# Mutating a minibinder against a DNA modification system-associated small protein

The target is a DNA modification system-associated small protein from Bacillota.

Target sequence: MTERKNLDELLSVLEKVRSEKYSDVPEELIRQIAYAQYDNQDDRQQARSKTMSLIAEYMNRLNNREG

Starting binder: SIKALKKLYKHIADIFAERIKKNKKARKIWKKKVKKAKKKFKKAKKKGASGGEIKKAELEHLDNIDYYESIKRQIPMMKNIRDEMLEWAAAA

All structures and binding outcomes here are computed, not measured.

## I12F and S70T

Is the I12F/S70T mutant predicted to lose affinity?

Result: Yes, a great deal, so the starting binder remains the working design. Ile12, on binder helix 1, nestles among target Val25, Ile30, Ile33 and Ile55, while Ser70, on helix 2, hydrogen-bonds to target Asn6. The mutant cannot be placed reliably. Phenylalanine may overfill the hydrophobic site, though either mutation could be responsible.

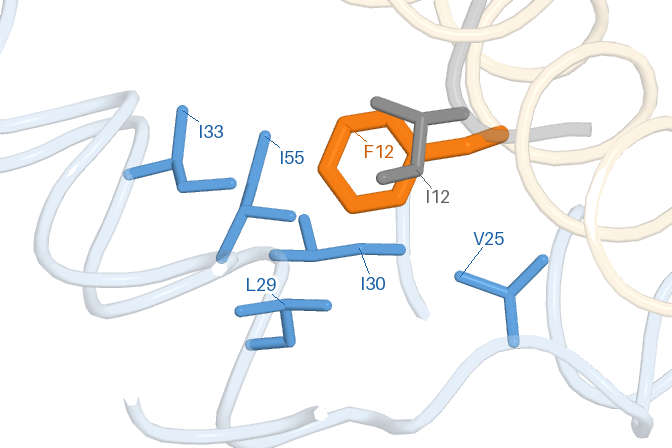
I12F beside target Val25, Leu29, Ile30, Ile33 and Ile55, with the old side chain gray, the new orange and the target's residues blue. Here and below, any dashes link polar atoms that lie close in one sampled model; the text goes by what most predictions agree on, which may be fewer bonds.

## H11S and Y67R

Would ordering H11S/Y67R be expected to give me a better binder?

Result: Yes, a better predicted binder, which becomes the working design. On helix 1, Ser11 gives up histidine's packing against target Tyr22 and hydrogen bond to Asp24, which now pairs with binder Lys7. On helix 2, Arg67 replaces tyrosine's hydrogen bond to target Glu9 with a salt bridge. Matching both acidic residues with positive charges plausibly helps.

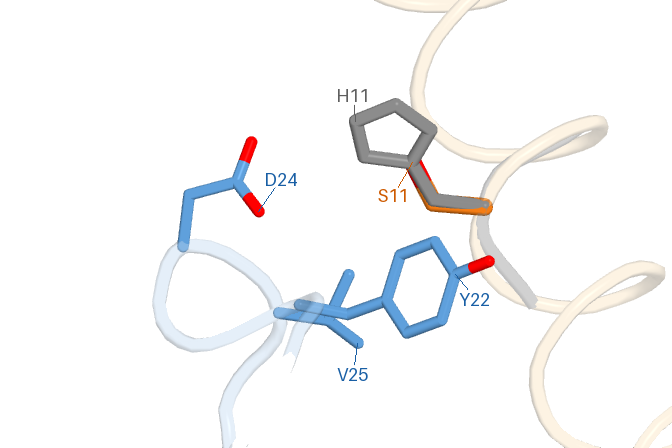
H11S beside target Tyr22, Asp24 and Val25.

## L5F, S11P and R73E

Is predicted binding lower or higher after L5F/S11P/R73E?

Result: Much lower, with no dependable bound structure. Beforehand, binder Leu5 touches target Met59, while binder Ser11 and Arg73 make little contact. Proline may disrupt helix 1, but the bulkier Phe5 and the charge reversal on helix 2 could also contribute.

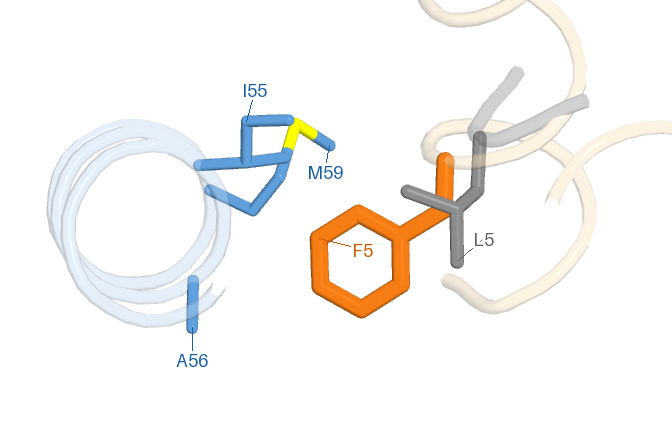
L5F beside target Ile55, Ala56 and Met59.

## R19Q, M85I and W88L

Tighter or looser predicted binding after R19Q/M85I/W88L?

Result: Tighter, and all three carry forward. On helix 1, Gln19 keeps target Val13 and Leu14 and trades Leu10 for Val17. On helix 2, Ile85 only grazes target Ile55, against which methionine packs, and Leu88 loses that residue. Binder Ser70 and Arg73 gain hydrogen bonds to target Glu9 and Asn6, but other contacts lapse, so the gain has no clear explanation.

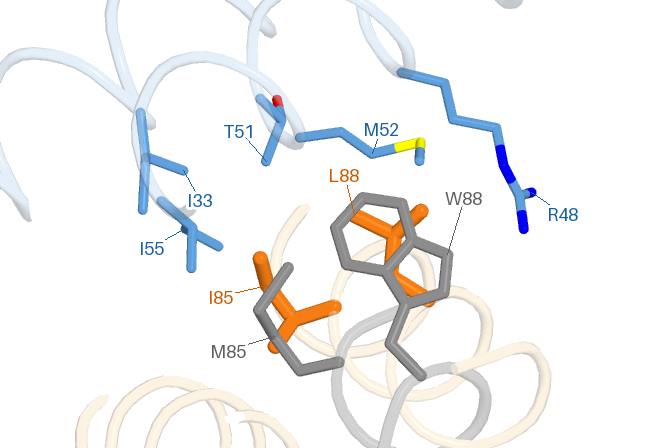
W88L and M85I beside target Ile33, Arg48, Thr51, Met52 and Ile55.

## K22R and S70E

Does the K22R/S70E mutant lose predicted affinity?

Result: No, it is roughly preserved, and the working design stands. Arg22 on helix 1 keeps target Val17 and adds a salt bridge to Glu20, but approaches the target's positive Lys21. Binder Glu70 replaces a hydrogen bond to target Glu9 with a like-charge contact. Attraction and repulsion may cancel.

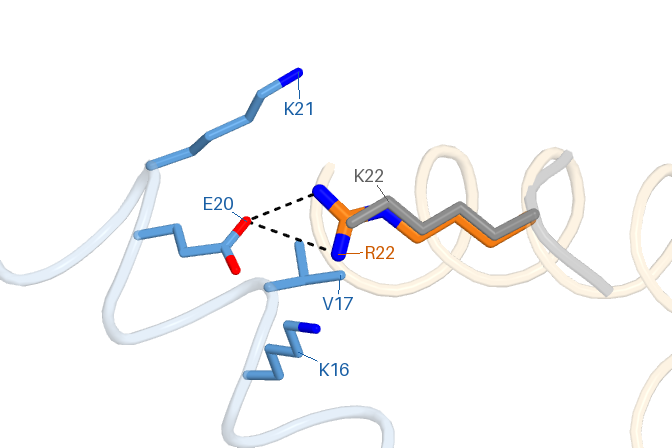
K22R beside target Lys16, Val17, Glu20 and Lys21.

## I15F and L88H

Would I get a better predicted binder by ordering I15F/L88H?

Result: No, a far worse one. Ile15 on helix 1 fits against target Arg18, Tyr22, Val25 and Ile30. Phenylalanine reaches target Leu14 and Val17, but binder Ile12 loses target Ile30 and Ile33, suggesting that the ring displaces its neighbors. The more polar binder His88 holds only target Met52, losing Arg48 and Thr51.

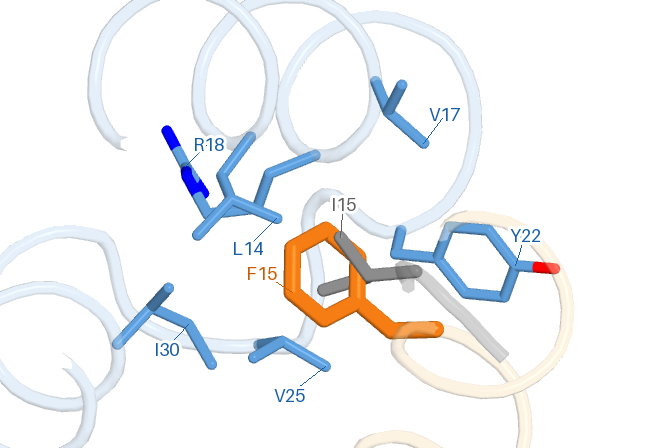
I15F beside target Leu14, Val17, Arg18, Tyr22, Val25 and Ile30.

## W30Y and E84Q

Is computed binding lower or higher after W30Y/E84Q?

Result: Essentially the same, and neither is kept. Position 30 on helix 1 has no consistent target contact with either ring. On helix 2, Glu84 rests against target Gln37, whereas glutamine hydrogen-bonds to target Gln37, Arg44 and the backbone of Arg44 and Arg48. These bonds may merely repay the cost of shedding water.

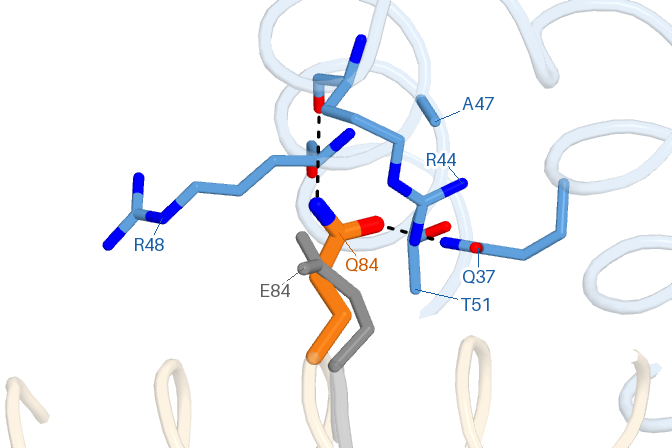
E84Q beside target Gln37, Arg44, Ala47, Arg48 and Thr51.

## N23H and L88W

Tighter or looser modelled binding after N23H/L88W?

Result: Tighter, and both join the working design. The restored Trp88 reaches target Ile55 as well as Arg48, Thr51 and Met52, and binder Leu5, Lys7 and Leu8 recover contacts. His23 on helix 1 only brushes target Leu10 and Val13, where asparagine makes no lasting contact. The broad indole ring seems the likelier contributor, although it is not tested alone.

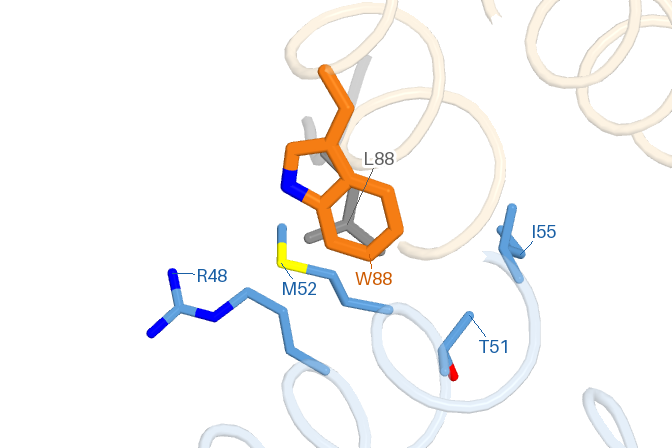
L88W beside target Arg48, Thr51, Met52 and Ile55.

## L8F and R73Q

Is the L8F/R73Q mutant expected to lose affinity?

Result: Yes, predicted affinity falls. Phe8 on helix 1 keeps leucine's contacts with target Val25, Leu29, Tyr58 and Met59 and adds Pro26, but binder Ile12 loses target Ile30 and Ile33. Binder Gln73 forfeits arginine's salt bridge to target Glu3. Both crowding and the missing charge could matter.

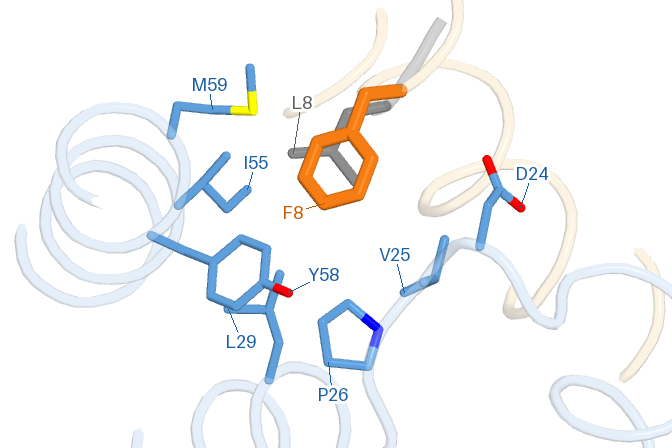
L8F beside target Asp24, Val25, Pro26, Leu29, Ile55, Tyr58 and Met59.

## I15Y and Q74L

Should I expect a better binder if I order I15Y/Q74L?

Result: No, the prediction is far worse and yields no trustworthy binding arrangement. Tyrosine may be too large for binder Ile15's site, as phenylalanine appears to be. However, Gln74 on helix 2, which lies against target Leu10, changes too, so the cause is uncertain.

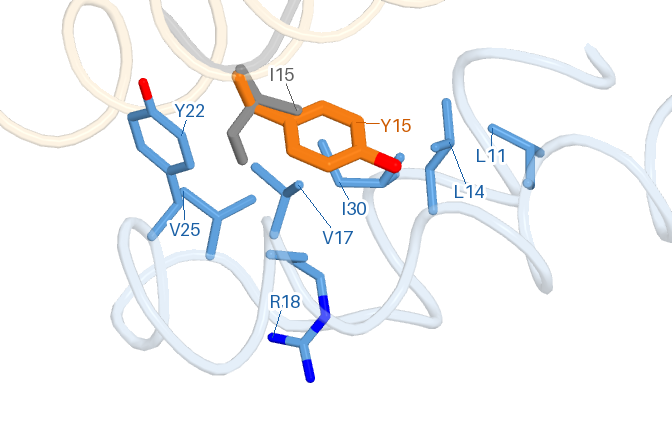
I15Y beside target Leu11, Leu14, Val17, Arg18, Tyr22, Val25 and Ile30.

## Q19R and K22Y

Is modelled binding lower or higher after Q19R/K22Y?

Result: Much lower. Binder Arg19 regains target Leu10, and the tyrosine at binder position 22 contacts target Val13 instead of Val17. Elsewhere, binder Lys7 loses its salt bridge to target Asp24, and binder Asp66 its hydrogen bond to target Asn6. These losses may outweigh the added packing.

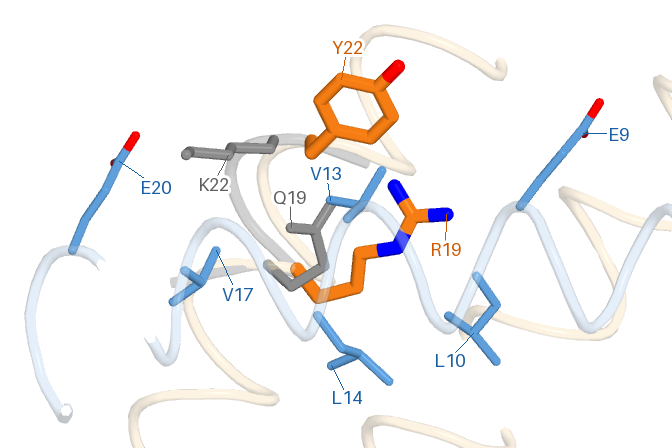
Q19R and K22Y beside target Glu9, Leu10, Val13, Leu14, Val17 and Glu20.

## Q74E and I81Y

Tighter or looser computed binding after Q74E/I81Y?

Result: Far looser. On helix 2, Glu74 leaves target Leu10 to hydrogen-bond with Tyr38. Binder Tyr81 bonds to the backbone of target Gln37 but loses isoleucine's contact with Ile33, and binder Ile85 loses target Ile55. The new polar bonds seem a poor exchange for nonpolar packing.

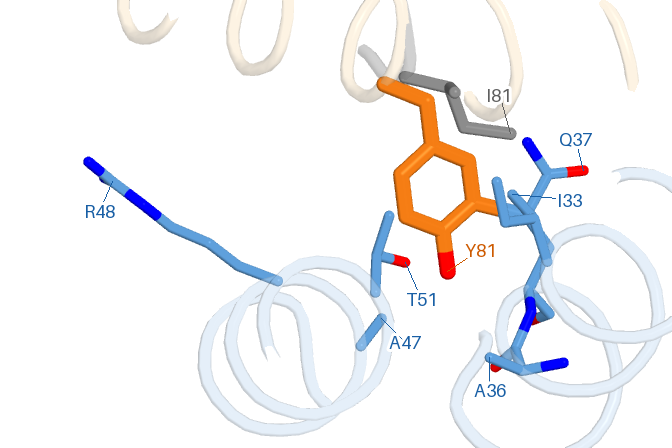
I81Y beside target Ile33, Ala36, Gln37, Ala47, Arg48 and Thr51.

## I15M, R73Y and Q74N

Does the I15M/R73Y/Q74N mutant lose computed affinity?

Result: Yes, it does. Binder Met15 loses target Val17, while binder Ile12 and Phe16 both lose target Ile33. On helix 2, Tyr73 trades the salt bridge with target Glu3 for contacts with Tyr38 and Gln41, and binder Asn74 leaves target Leu10 to hydrogen-bond with Asn6 and Tyr38. Poorer central packing may again outweigh new polar bonds.

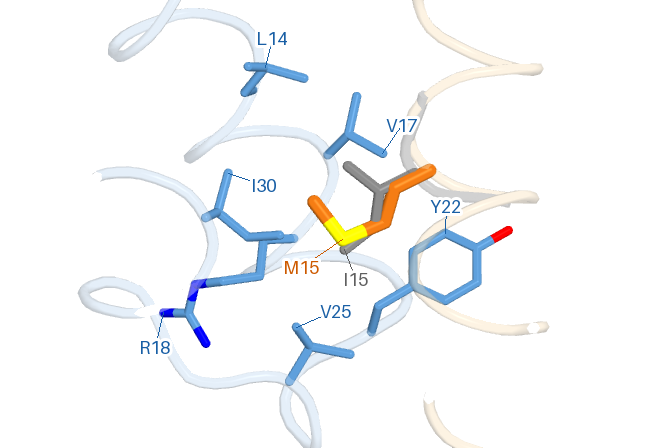
I15M beside target Leu14, Val17, Arg18, Tyr22, Val25 and Ile30.

## H23Y and I81L

Would ordering H23Y/I81L give me a better predicted binder?

Result: No, a roughly equivalent one, which is not adopted. Binder Tyr23 settles against target Leu10 and Val13 and bonds to the Leu10 backbone. Binder Leu81 keeps target Ile33 and Gln37. However, binder Gln74 loses target Leu10 and binder Ile85 loses target Ile55, perhaps offsetting the gains.

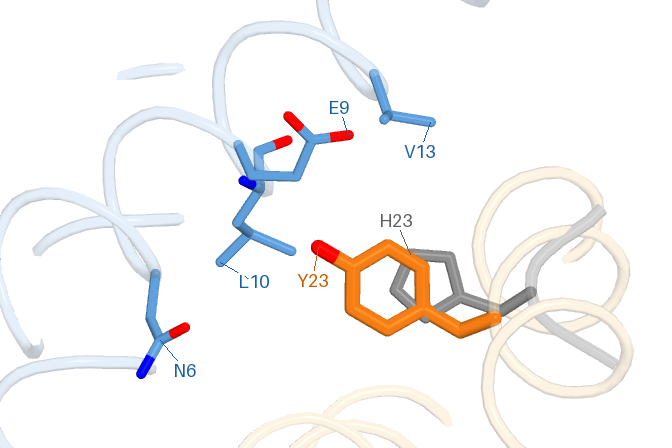
H23Y beside target Asn6, Glu9, Leu10 and Val13.

## D14V and Q19Y

Is binding predicted to be lower or higher after D14V/Q19Y?

Result: Far lower. Val14 on helix 1 touches target Tyr22, as aspartate does. Binder Tyr19 leaves target Val13 and reaches Leu11 and Ile30, while binder Leu8 and Ile15 lose target Leu29 and Val17, respectively. The ring may wedge between target helices and unsettle the fit.

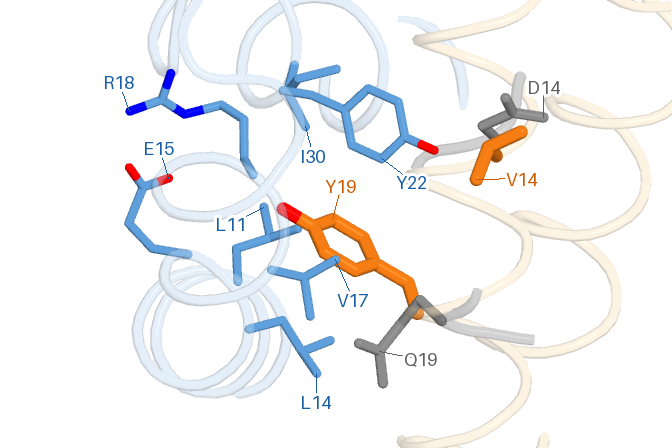
Q19Y and D14V beside target Leu11, Leu14, Glu15, Val17, Arg18, Tyr22 and Ile30.

## L5I, S11G and F16E

Tighter or looser predicted binding after L5I/S11G/F16E?

Result: Much looser, and the binder shifts position. Phe16 on helix 1 covers target Leu14 and Ile33, whereas glutamate hydrogen-bonds to Gln37. Binder Ile12 loses target Ile30 and Ile33, and binder Ile5 scarcely reaches target Met59. A charge probably suits this hydrophobic patch badly, and binder Gly11, still making little contact, may destabilize the helix.

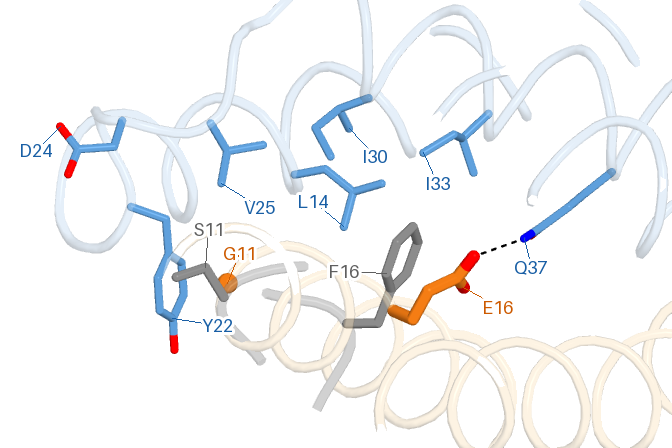
F16E and S11G beside target Leu14, Tyr22, Asp24, Val25, Ile30, Ile33 and Gln37.

## S11W and I81L

Is the S11W/I81L mutant predicted to lose affinity?

Result: No, it stays about the same, and the working design is unchanged. Unlike serine, binder Trp11 lies against target Tyr22, Asp24 and Val25, but binder Lys7 loses its salt bridge. Binder Leu81 again preserves isoleucine's contacts while Ile85 loses target Ile55. The changes appear to balance.

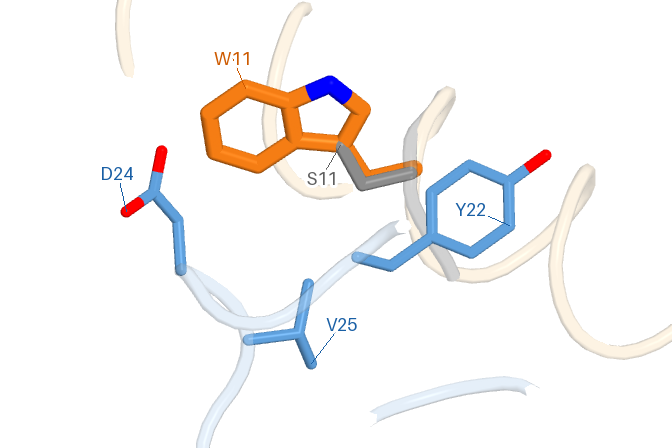
S11W beside target Tyr22, Asp24 and Val25.

## What this target wants from a binder

The best design carries H11S, R19Q, N23H, Y67R and M85I, with Trp88 restored, and is predicted to bind far better than the starting binder.

Its sequence: SIKALKKLYKSIADIFAEQIKKHKKARKIWKKKVKKAKKKFKKAKKKGASGGEIKKAELEHLDNIDRYESIKRQIPMMKNIRDEILEWAAAA

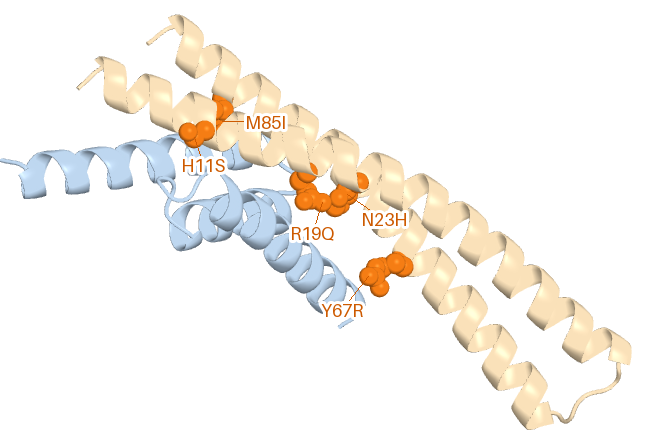
The whole final complex, with the target pale blue, the binder pale orange and side chains that differ from the start as orange spheres.

The predictions favor a closely fitted hydrophobic center, though mutations come in groups and individual preferences are inferred. On binder helix 1, aliphatic Leu8, Ile12 and Ile15 and aromatic Phe16 cover the target surface around Leu14, Val25, Ile30 and Ile33. Helix 2 is suited by isoleucine or leucine at 81, against target Ile33, and by nonpolar Ile85 and broad Trp88, against target Ile55.

Around that center, the predictions favor glutamine at binder position 19 and positive side chains facing acidic ones: binder Lys7, Arg67 and Arg73 pair with target Asp24, Glu9 and Glu3, respectively. Binder position 11 accepts serine or tryptophan.

They disfavor mutants with aromatic rings at binder positions 8, 12, 15, 19 or 81, a negative charge at 16, or proline or glycine at 11. Extra hydrogen bonds bring no predicted gain when hydrophobic packing is lost alongside them, especially on target Ile33.